The binder covers a mostly β-strand surface on a 3-hydroxyacyl-[acyl-carrier-protein] dehydratase from an unclassified Prevotella. Leucines and methionines lie there beside a lysine and a glutamine, with the end of the target chain close by. The binder is a 114-residue nanobody. All structures and outcomes here are model predictions, not experimental measurements.

Target sequence: MKLINDFFEIVSKESGEGTLKCKVRLHPEHFIYQAHFPGNPVTPGVCLVQMAAEILGQEYQQSLMLSLLKNIKFKKIVHPEDEPTFVFTKVVKAEGMLSANVSIEDEESQYVKMSLQYMCDHSNV

Starting binder: QVQLVETGGGLVQPGGSLRLSCTASGFYFIYAIMTWYRQAPGKQRELVAVINNLTGRTNYTDSVRGRFTISRDNTKNMVYLQMNSLKPEDTAVYYCNVGFDDSWGQGTQVTVSS

Backbone model:
Amino acid sequence: MKLINDFFEIVSKESGEGTLKCKVRLHPEHFIYQAHFPGNPVTPGVCLVQMAAEILGQEYQQSLMLSLLKNIKFKKIVHPEDEPTFVFTKVVKAEGMLSANVSIEDEESQYVKMSLQYMCDHSNV
Amino acid sequence: QVQLVETGGGLVQPGGSLRLSCTASGFYFIYAIMTWYRQAPGKQRELVAVINNLTGRTNYTDSVRGRFTISRDNTKNMVYLQMNSLKPEDTAVYYCNVGFDDSWGQGTQVTVSS
């Protein structure tokens, strides 16, 4: 499933050594939000995890398959009207692997924190 | 913190069978790609089998394909290795692992001897 430019769009990006900050805009009209509770739509955690993979995959020109998700903390619900920034830190690329810490946040709130590892070469699984 | 505990090893005659179990915690099991490795004395650790816990897709090193089966139980957070038609060259300590994590369990010894 591909969410970028359908469920969300990237409004700004800033990269550095081992870091990436990516501000996103969510699409409240998307059918994922229409399928949630009316009047108080919620961004599903699985969508936030997928968005992180797509943002990193675009930045590094790699097809990424999640291989390990740990240290996840859900602190605040992301609603479609929020415009959070995905702050990736400790981004490490090695042979066949990419890892990062990510914090989903804005100036007022911290929404989610997690540690992610991906396979870059996953033709066999 | 990632924790992996291997069990089910033992002494078996050639042609016999064993089932190894890996109990896992400290990560979201369903999103994990998990691997069995083995290490014989004086040799490097080698990949044996891999499973994508989400999709159930598997792969194997050539020397075990058709004899070993990796599986998982997402409700119990366990990964298994069913080893059939065991040969003396399968003798090793077997380890499970997740992604590219540096945490390792103690492993479980498999000895195939006449």

Residues are numbered sequentially along each chain, not by an antibody scheme. In the binder's CDR1, Tyr28 and Ile33 form backbone hydrogen bonds with target Leu69 and Ser67, while Phe27 and Tyr31 rest on that strand's leucines. CDR2 meets target Asn124 and Val125, and CDR3 reaches target Leu68, Lys70, Met97, Gln117 and Met119. All mutations are in the binder.

## Step 1: Asn52 to Thr

Changing Asn52 to Thr should make predicted binding far weaker than at the start. This CDR2 asparagine only grazes target Met65 and Val125, yet the mutant has no reliable placement on the target. Such light contacts do not explain the loss. Asn52 stays.

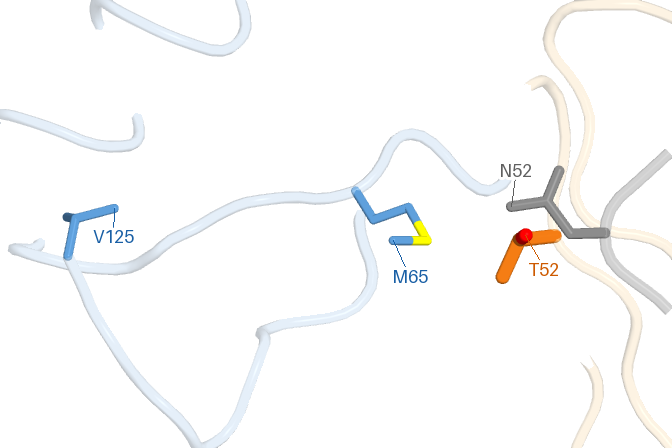
Asn52 to Thr near target Met65 and Val125, with the old side chain gray, the new one orange and target residues blue. Throughout, dashed lines are the polar contacts of just the one model drawn; the description keeps to bonds found in a majority of the models.

## Step 2: Ala32 to Leu, Ile33 to Met

Predicted affinity following Ala32 to Leu and Ile33 to Met turns out far lower. In CDR1, Ala32 brushes target Ser67, while Ile33 lies against target Met65, Ser67 and Met119. The mutant cannot be placed with confidence. Longer side chains may disturb the backbone pairing here, but either mutation could be responsible, and both are dropped.

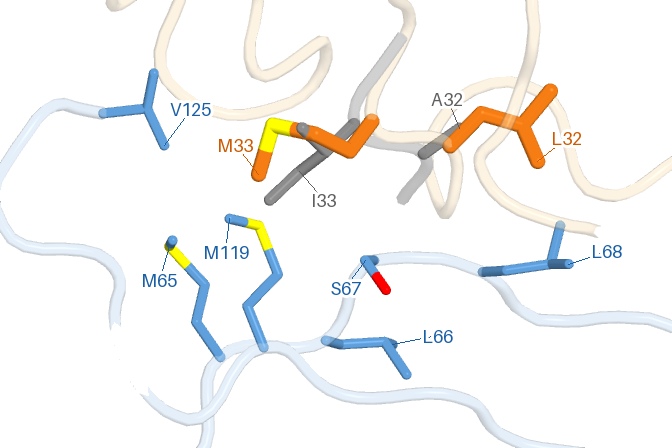
Ala32 to Leu and Ile33 to Met, overlaid on the earlier pose near target Met65, Ser67 and Met119.

## Step 3: Tyr31 to Ile

The computed effect of Tyr31 to Ile on binding, judged against the best design so far, is a large reduction. The tyrosine covers target Leu66 and Leu69, and no dependable complex emerges without it. Isoleucine is hydrophobic but probably lacks the reach to span both leucines. Tyr31 stays.

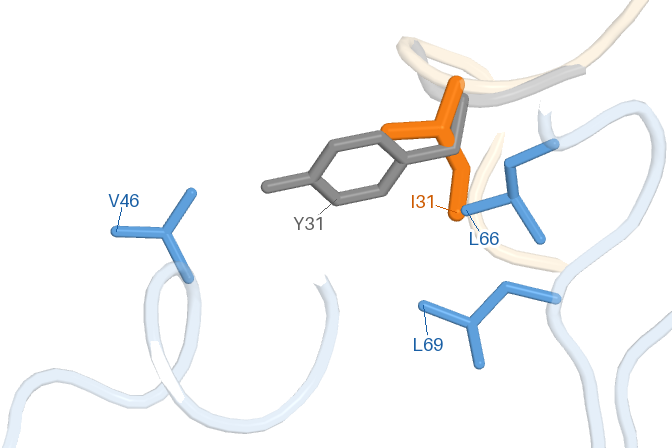
Tyr31 to Ile, overlaid on the earlier pose near target Val46, Leu66 and Leu69.

## Step 4: Phe100 to Ser

Phe100 to Ser is predicted to make the nanobody a tighter binder. This CDR3 position keeps its contact with target Met97 and its backbone hydrogen bond to target Gln117. It gives up target Met119, and binder Asn59 loses its packing against target Asn124. Lost contacts do not explain a gain, though the ring may have been crowding the site. Ser100 is carried forward.

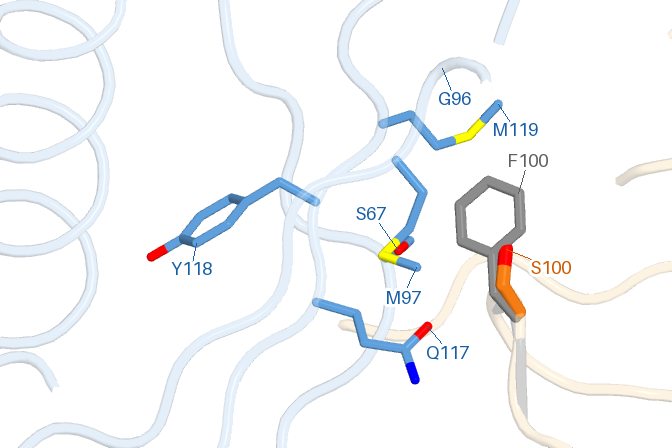
Phe100 to Ser beside target Met97, Gln117 and Met119.

## Step 5: Tyr31 to Gln, Asn52 to Thr

Modelled binding after Tyr31 to Gln and Asn52 to Thr deteriorates sharply from that of the Ser100 design. There, Tyr31 sits on target Leu66 and Leu69, and Asn52 on target Val125. The mutant's placement is uncertain. Polar glutamine seems a poor partner for leucines, but Thr52 already fares badly alone, so glutamine's share is unknown. Neither is kept.

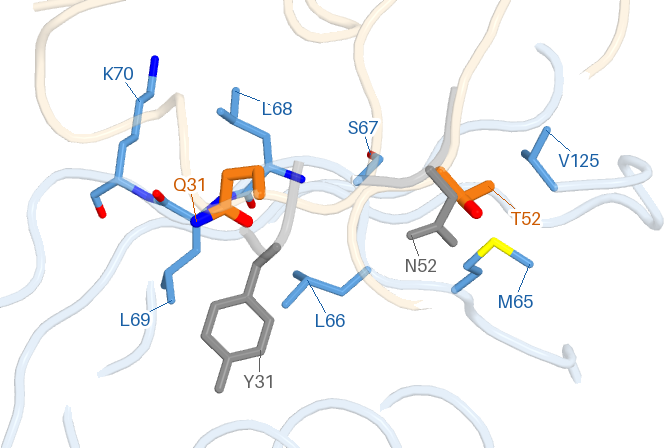
Tyr31 to Gln and Asn52 to Thr, overlaid on the earlier pose near target Leu66, Leu69 and Val125.

## Step 6: Phe27 to Tyr

Relative to the best design so far, Phe27 to Tyr is predicted to strongly disfavor complex formation. The phenylalanine leans on target Leu68, whereas the mutant finds no convincing position. Tyrosine adds only a hydroxyl, which may be costly to bury without a hydrogen-bond partner. Phe27 stays.

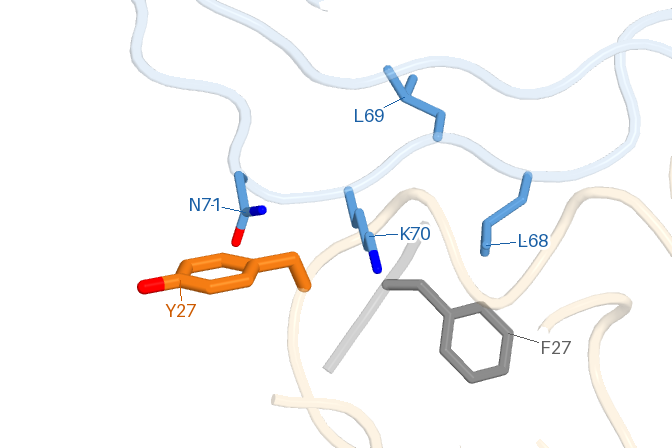
Phe27 to Tyr, overlaid on the earlier pose near target Leu68, Leu69 and Lys70.

## Step 7: Tyr28 to Asn

Introducing Tyr28 to Asn should make computed binding much weaker. Besides its backbone bond, Tyr28 presses against target Leu69 and Ile72. With asparagine, no trustworthy pose remains. The backbone could still bond in principle, so a small polar side chain probably suits these nonpolar neighbors poorly. The mutation is dropped.

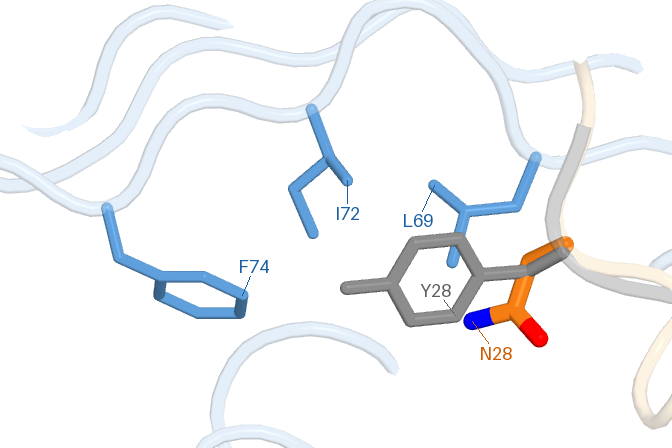
Tyr28 to Asn, overlaid on the earlier pose near target Leu69, Ile72 and Phe74.

## Step 8: Tyr28 to Ser, Asn52 to Asp

Expected affinity following Tyr28 to Ser and Asn52 to Asp is far lower, and the complex is poorly defined. Serine removes the ring that meets target Leu69 and Ile72, while aspartate brings a negative charge to a position touching target Val125. Either could hurt, and neither is kept.

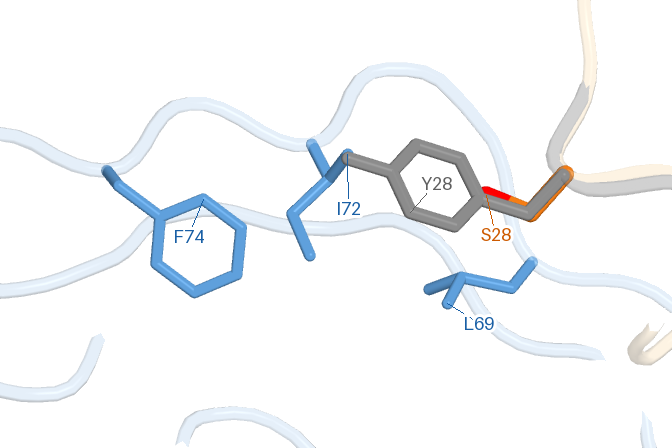
Tyr28 to Ser, overlaid on the earlier pose near target Leu69, Ile72 and Phe74.

## Step 9: Phe27 to Ile

The effect of Phe27 to Ile on predicted binding is a steep reduction. Without the ring against target Leu68, the binder cannot be reliably placed. Taken with the tyrosine result, this suggests that the site prefers a side chain both flat and wholly nonpolar. Phe27 stays.

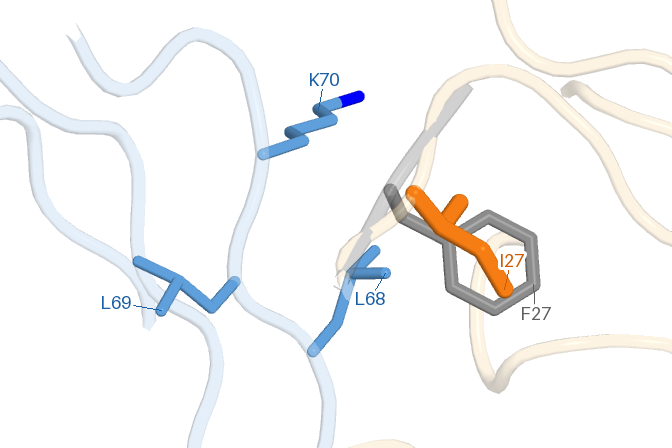
Phe27 to Ile, overlaid on the earlier pose near target Leu68, Leu69 and Lys70.

## Step 10: Arg57 to Tyr

Arg57 to Tyr is expected to make the nanobody a much looser binder. This CDR2 arginine rests against target Val125, and the mutant has no well-supported pose. A flexible, positive side chain may suit the end of the target chain better than a rigid ring, though the packing contact alone does not establish that. Arg57 stays.

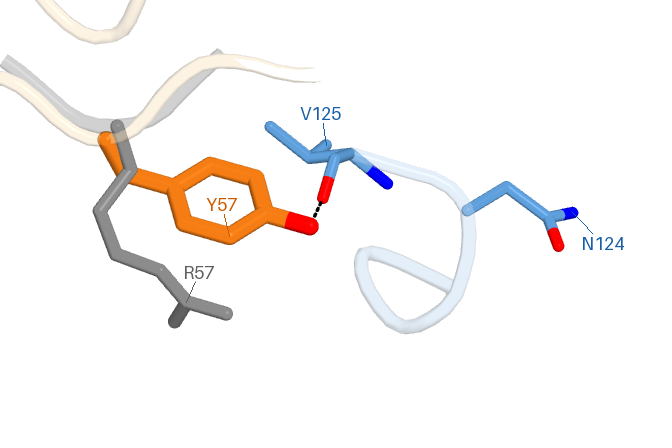
Arg57 to Tyr beside target Asn124 and Val125.

## Step 11: Tyr28 to Val, Asp101 to Glu

Predicted binding after Tyr28 to Val and Asp101 to Glu improves greatly. Val28 loses target Ile72 but keeps both the packing and the backbone bond with target Leu69. In CDR3, Glu101 retains aspartate's contact with target Leu68 and its salt bridge to target Lys70. It also adds a hydrogen bond to target Gln117, plausibly because its extra methylene extends its reach. Neither mutation is tried alone, so the credit belongs to the pair, and both join Ser100 in the best design so far.

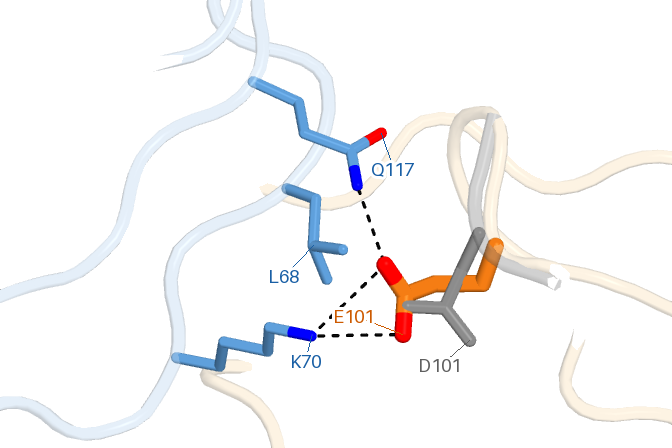
Asp101 to Glu beside target Leu68, Lys70 and Gln117.

## Step 12: Ala32 to Leu

Relative to this new best design, Ala32 to Leu seems to strongly disfavor the modelled complex. Alanine only skims target Ser67, and leucine leaves the binder's placement unresolved. Here the loss occurs with binder Ile33 intact, which suggests that position 32 has little spare room despite its light contact. Ala32 stays.

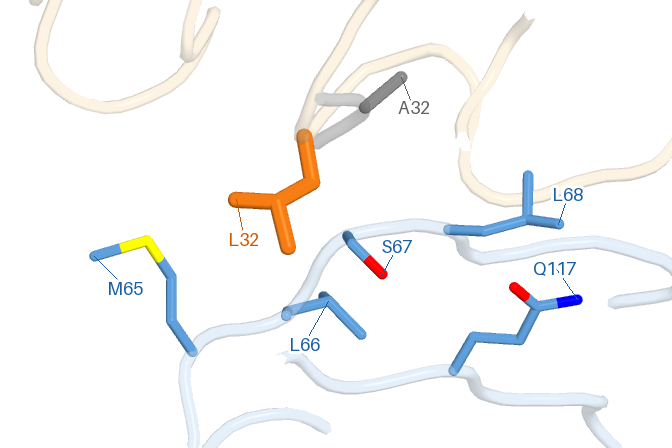
Ala32 to Leu, overlaid on the earlier pose near target Ser67, Leu68 and Gln117.

## Step 13: Phe27 to Tyr

Adding Phe27 to Tyr to the current binder should make predicted binding far weaker. Phe27 still lies on target Leu68, and tyrosine again yields no credible pose. The changes at binder positions 28 and 101 apparently do nothing to accommodate the hydroxyl, so the mutation is dropped.

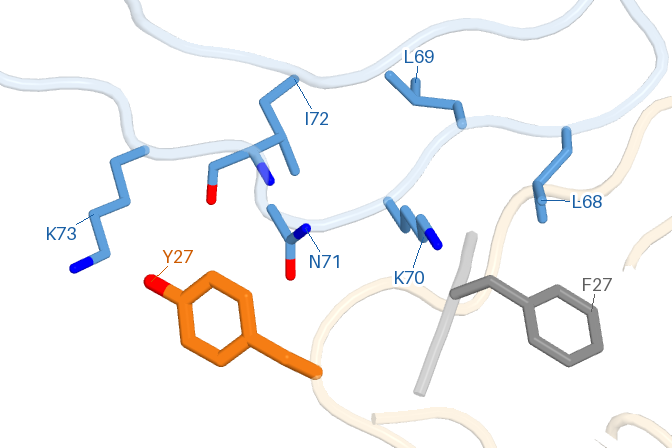
Phe27 to Tyr, overlaid on the earlier pose near target Leu68 through Lys73.

## Step 14: Ser100 to Thr

Computed affinity following Ser100 to Thr turns out far lower. Serine contacts target Met97 and makes a backbone hydrogen bond to target Gln117. With threonine the binder shifts, both contacts go, and the residue merely grazes target Ile72. Since the larger phenylalanine holds both contacts at the start, branching next to the backbone is a likelier cause than size. Ser100 stays.

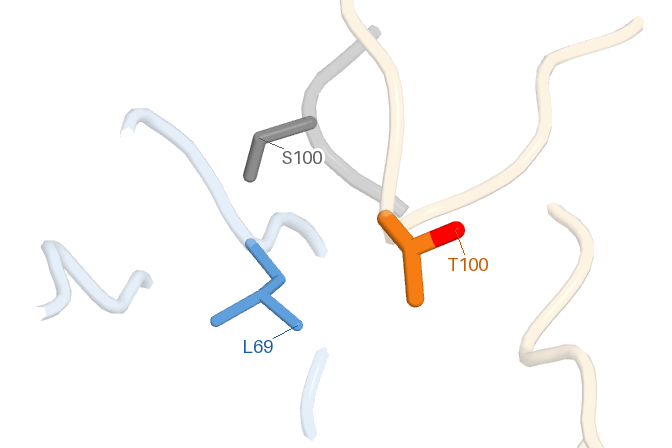
Ser100 to Thr near target Leu69, with the old binder overlaid on the new pose.

## Step 15: Val28 to Pro

The predicted effect of Val28 to Pro on binding is a large reduction. Valine touches target Leu69 and pairs with its backbone, while the proline mutant has no reliable placement. Proline lacks a backbone NH and restricts the chain's geometry, and either feature could break that pairing. Val28 stays.

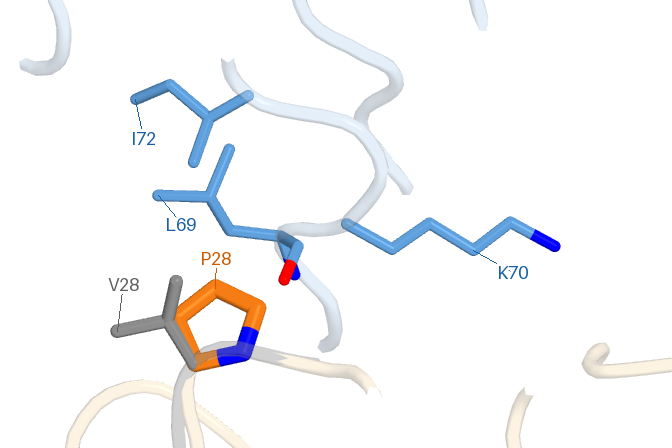
Val28 to Pro, overlaid on the earlier pose near target Leu69, Lys70 and Ile72.

## Step 16: Ala32 to Ser, Val98 to Ile

Ala32 to Ser with Val98 to Ile is predicted to give a much looser binder. Ala32 lightly meets target Ser67, and Val98 in CDR3 sits against target Leu68. The mutant's pose is uncertain. Both side chains grow slightly and may crowd the target strand, but their effects cannot be separated. Neither is kept.

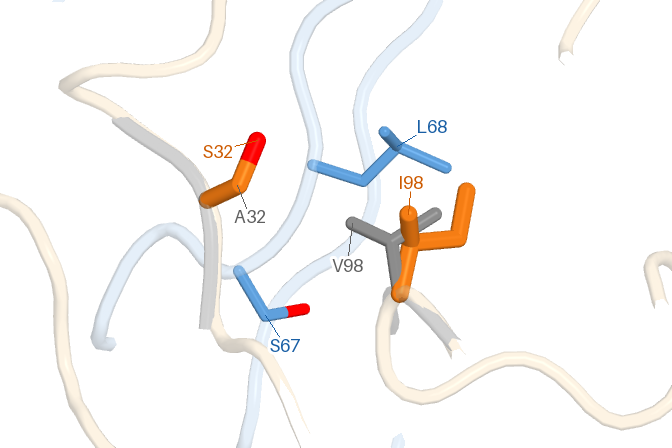
Ala32 to Ser and Val98 to Ile, overlaid on the earlier pose near target Ser67 and Leu68.

## The best design and what the target wants

The best design overall comes from step 11 and carries Tyr28 to Val, Phe100 to Ser and Asp101 to Glu. It is predicted to bind far better than the start, with a confidently modelled interface.

Final binder: QVQLVETGGGLVQPGGSLRLSCTASGFVFIYAIMTWYRQAPGKQRELVAVINNLTGRTNYTDSVRGRFTISRDNTKNMVYLQMNSLKPEDTAVYYCNVGSEDSWGQGTQVTVSS

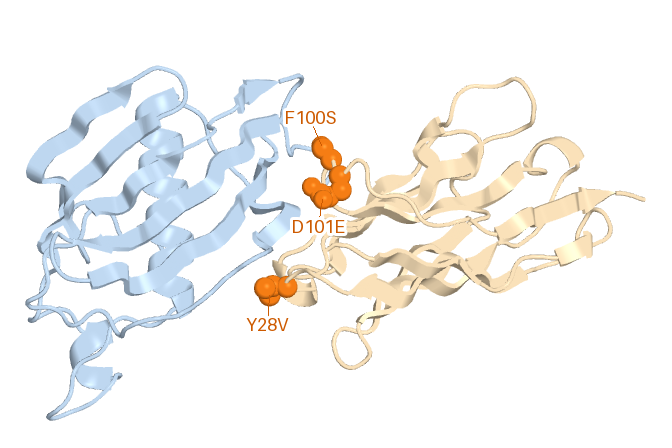
The final complex, with the target pale blue, the binder pale orange and side chains that differ from the start as orange spheres.

The predictions favor a CDR1 that pairs with the backbone of target Leu69 and Ser67 through binder positions 28 and 33. Around those bonds they favor the rings of Phe27 and Tyr31 over the target's leucines, nonpolar Val28 and Ile33, and a small Ala32. The preferred CDR3 puts Val98 on target Leu68, a small unbranched Ser100 by target Met97, and an acidic Glu101 within reach of target Lys70 and Gln117. CDR2 covers the end of the target chain with Val50, Arg57 and Asn59, and does best with Asn52 retained.

The same predictions argue against tyrosine or isoleucine at binder position 27, proline or small polar residues at 28, losing the ring at 31, added bulk at 32, tyrosine at 57, and threonine at 52 or 100.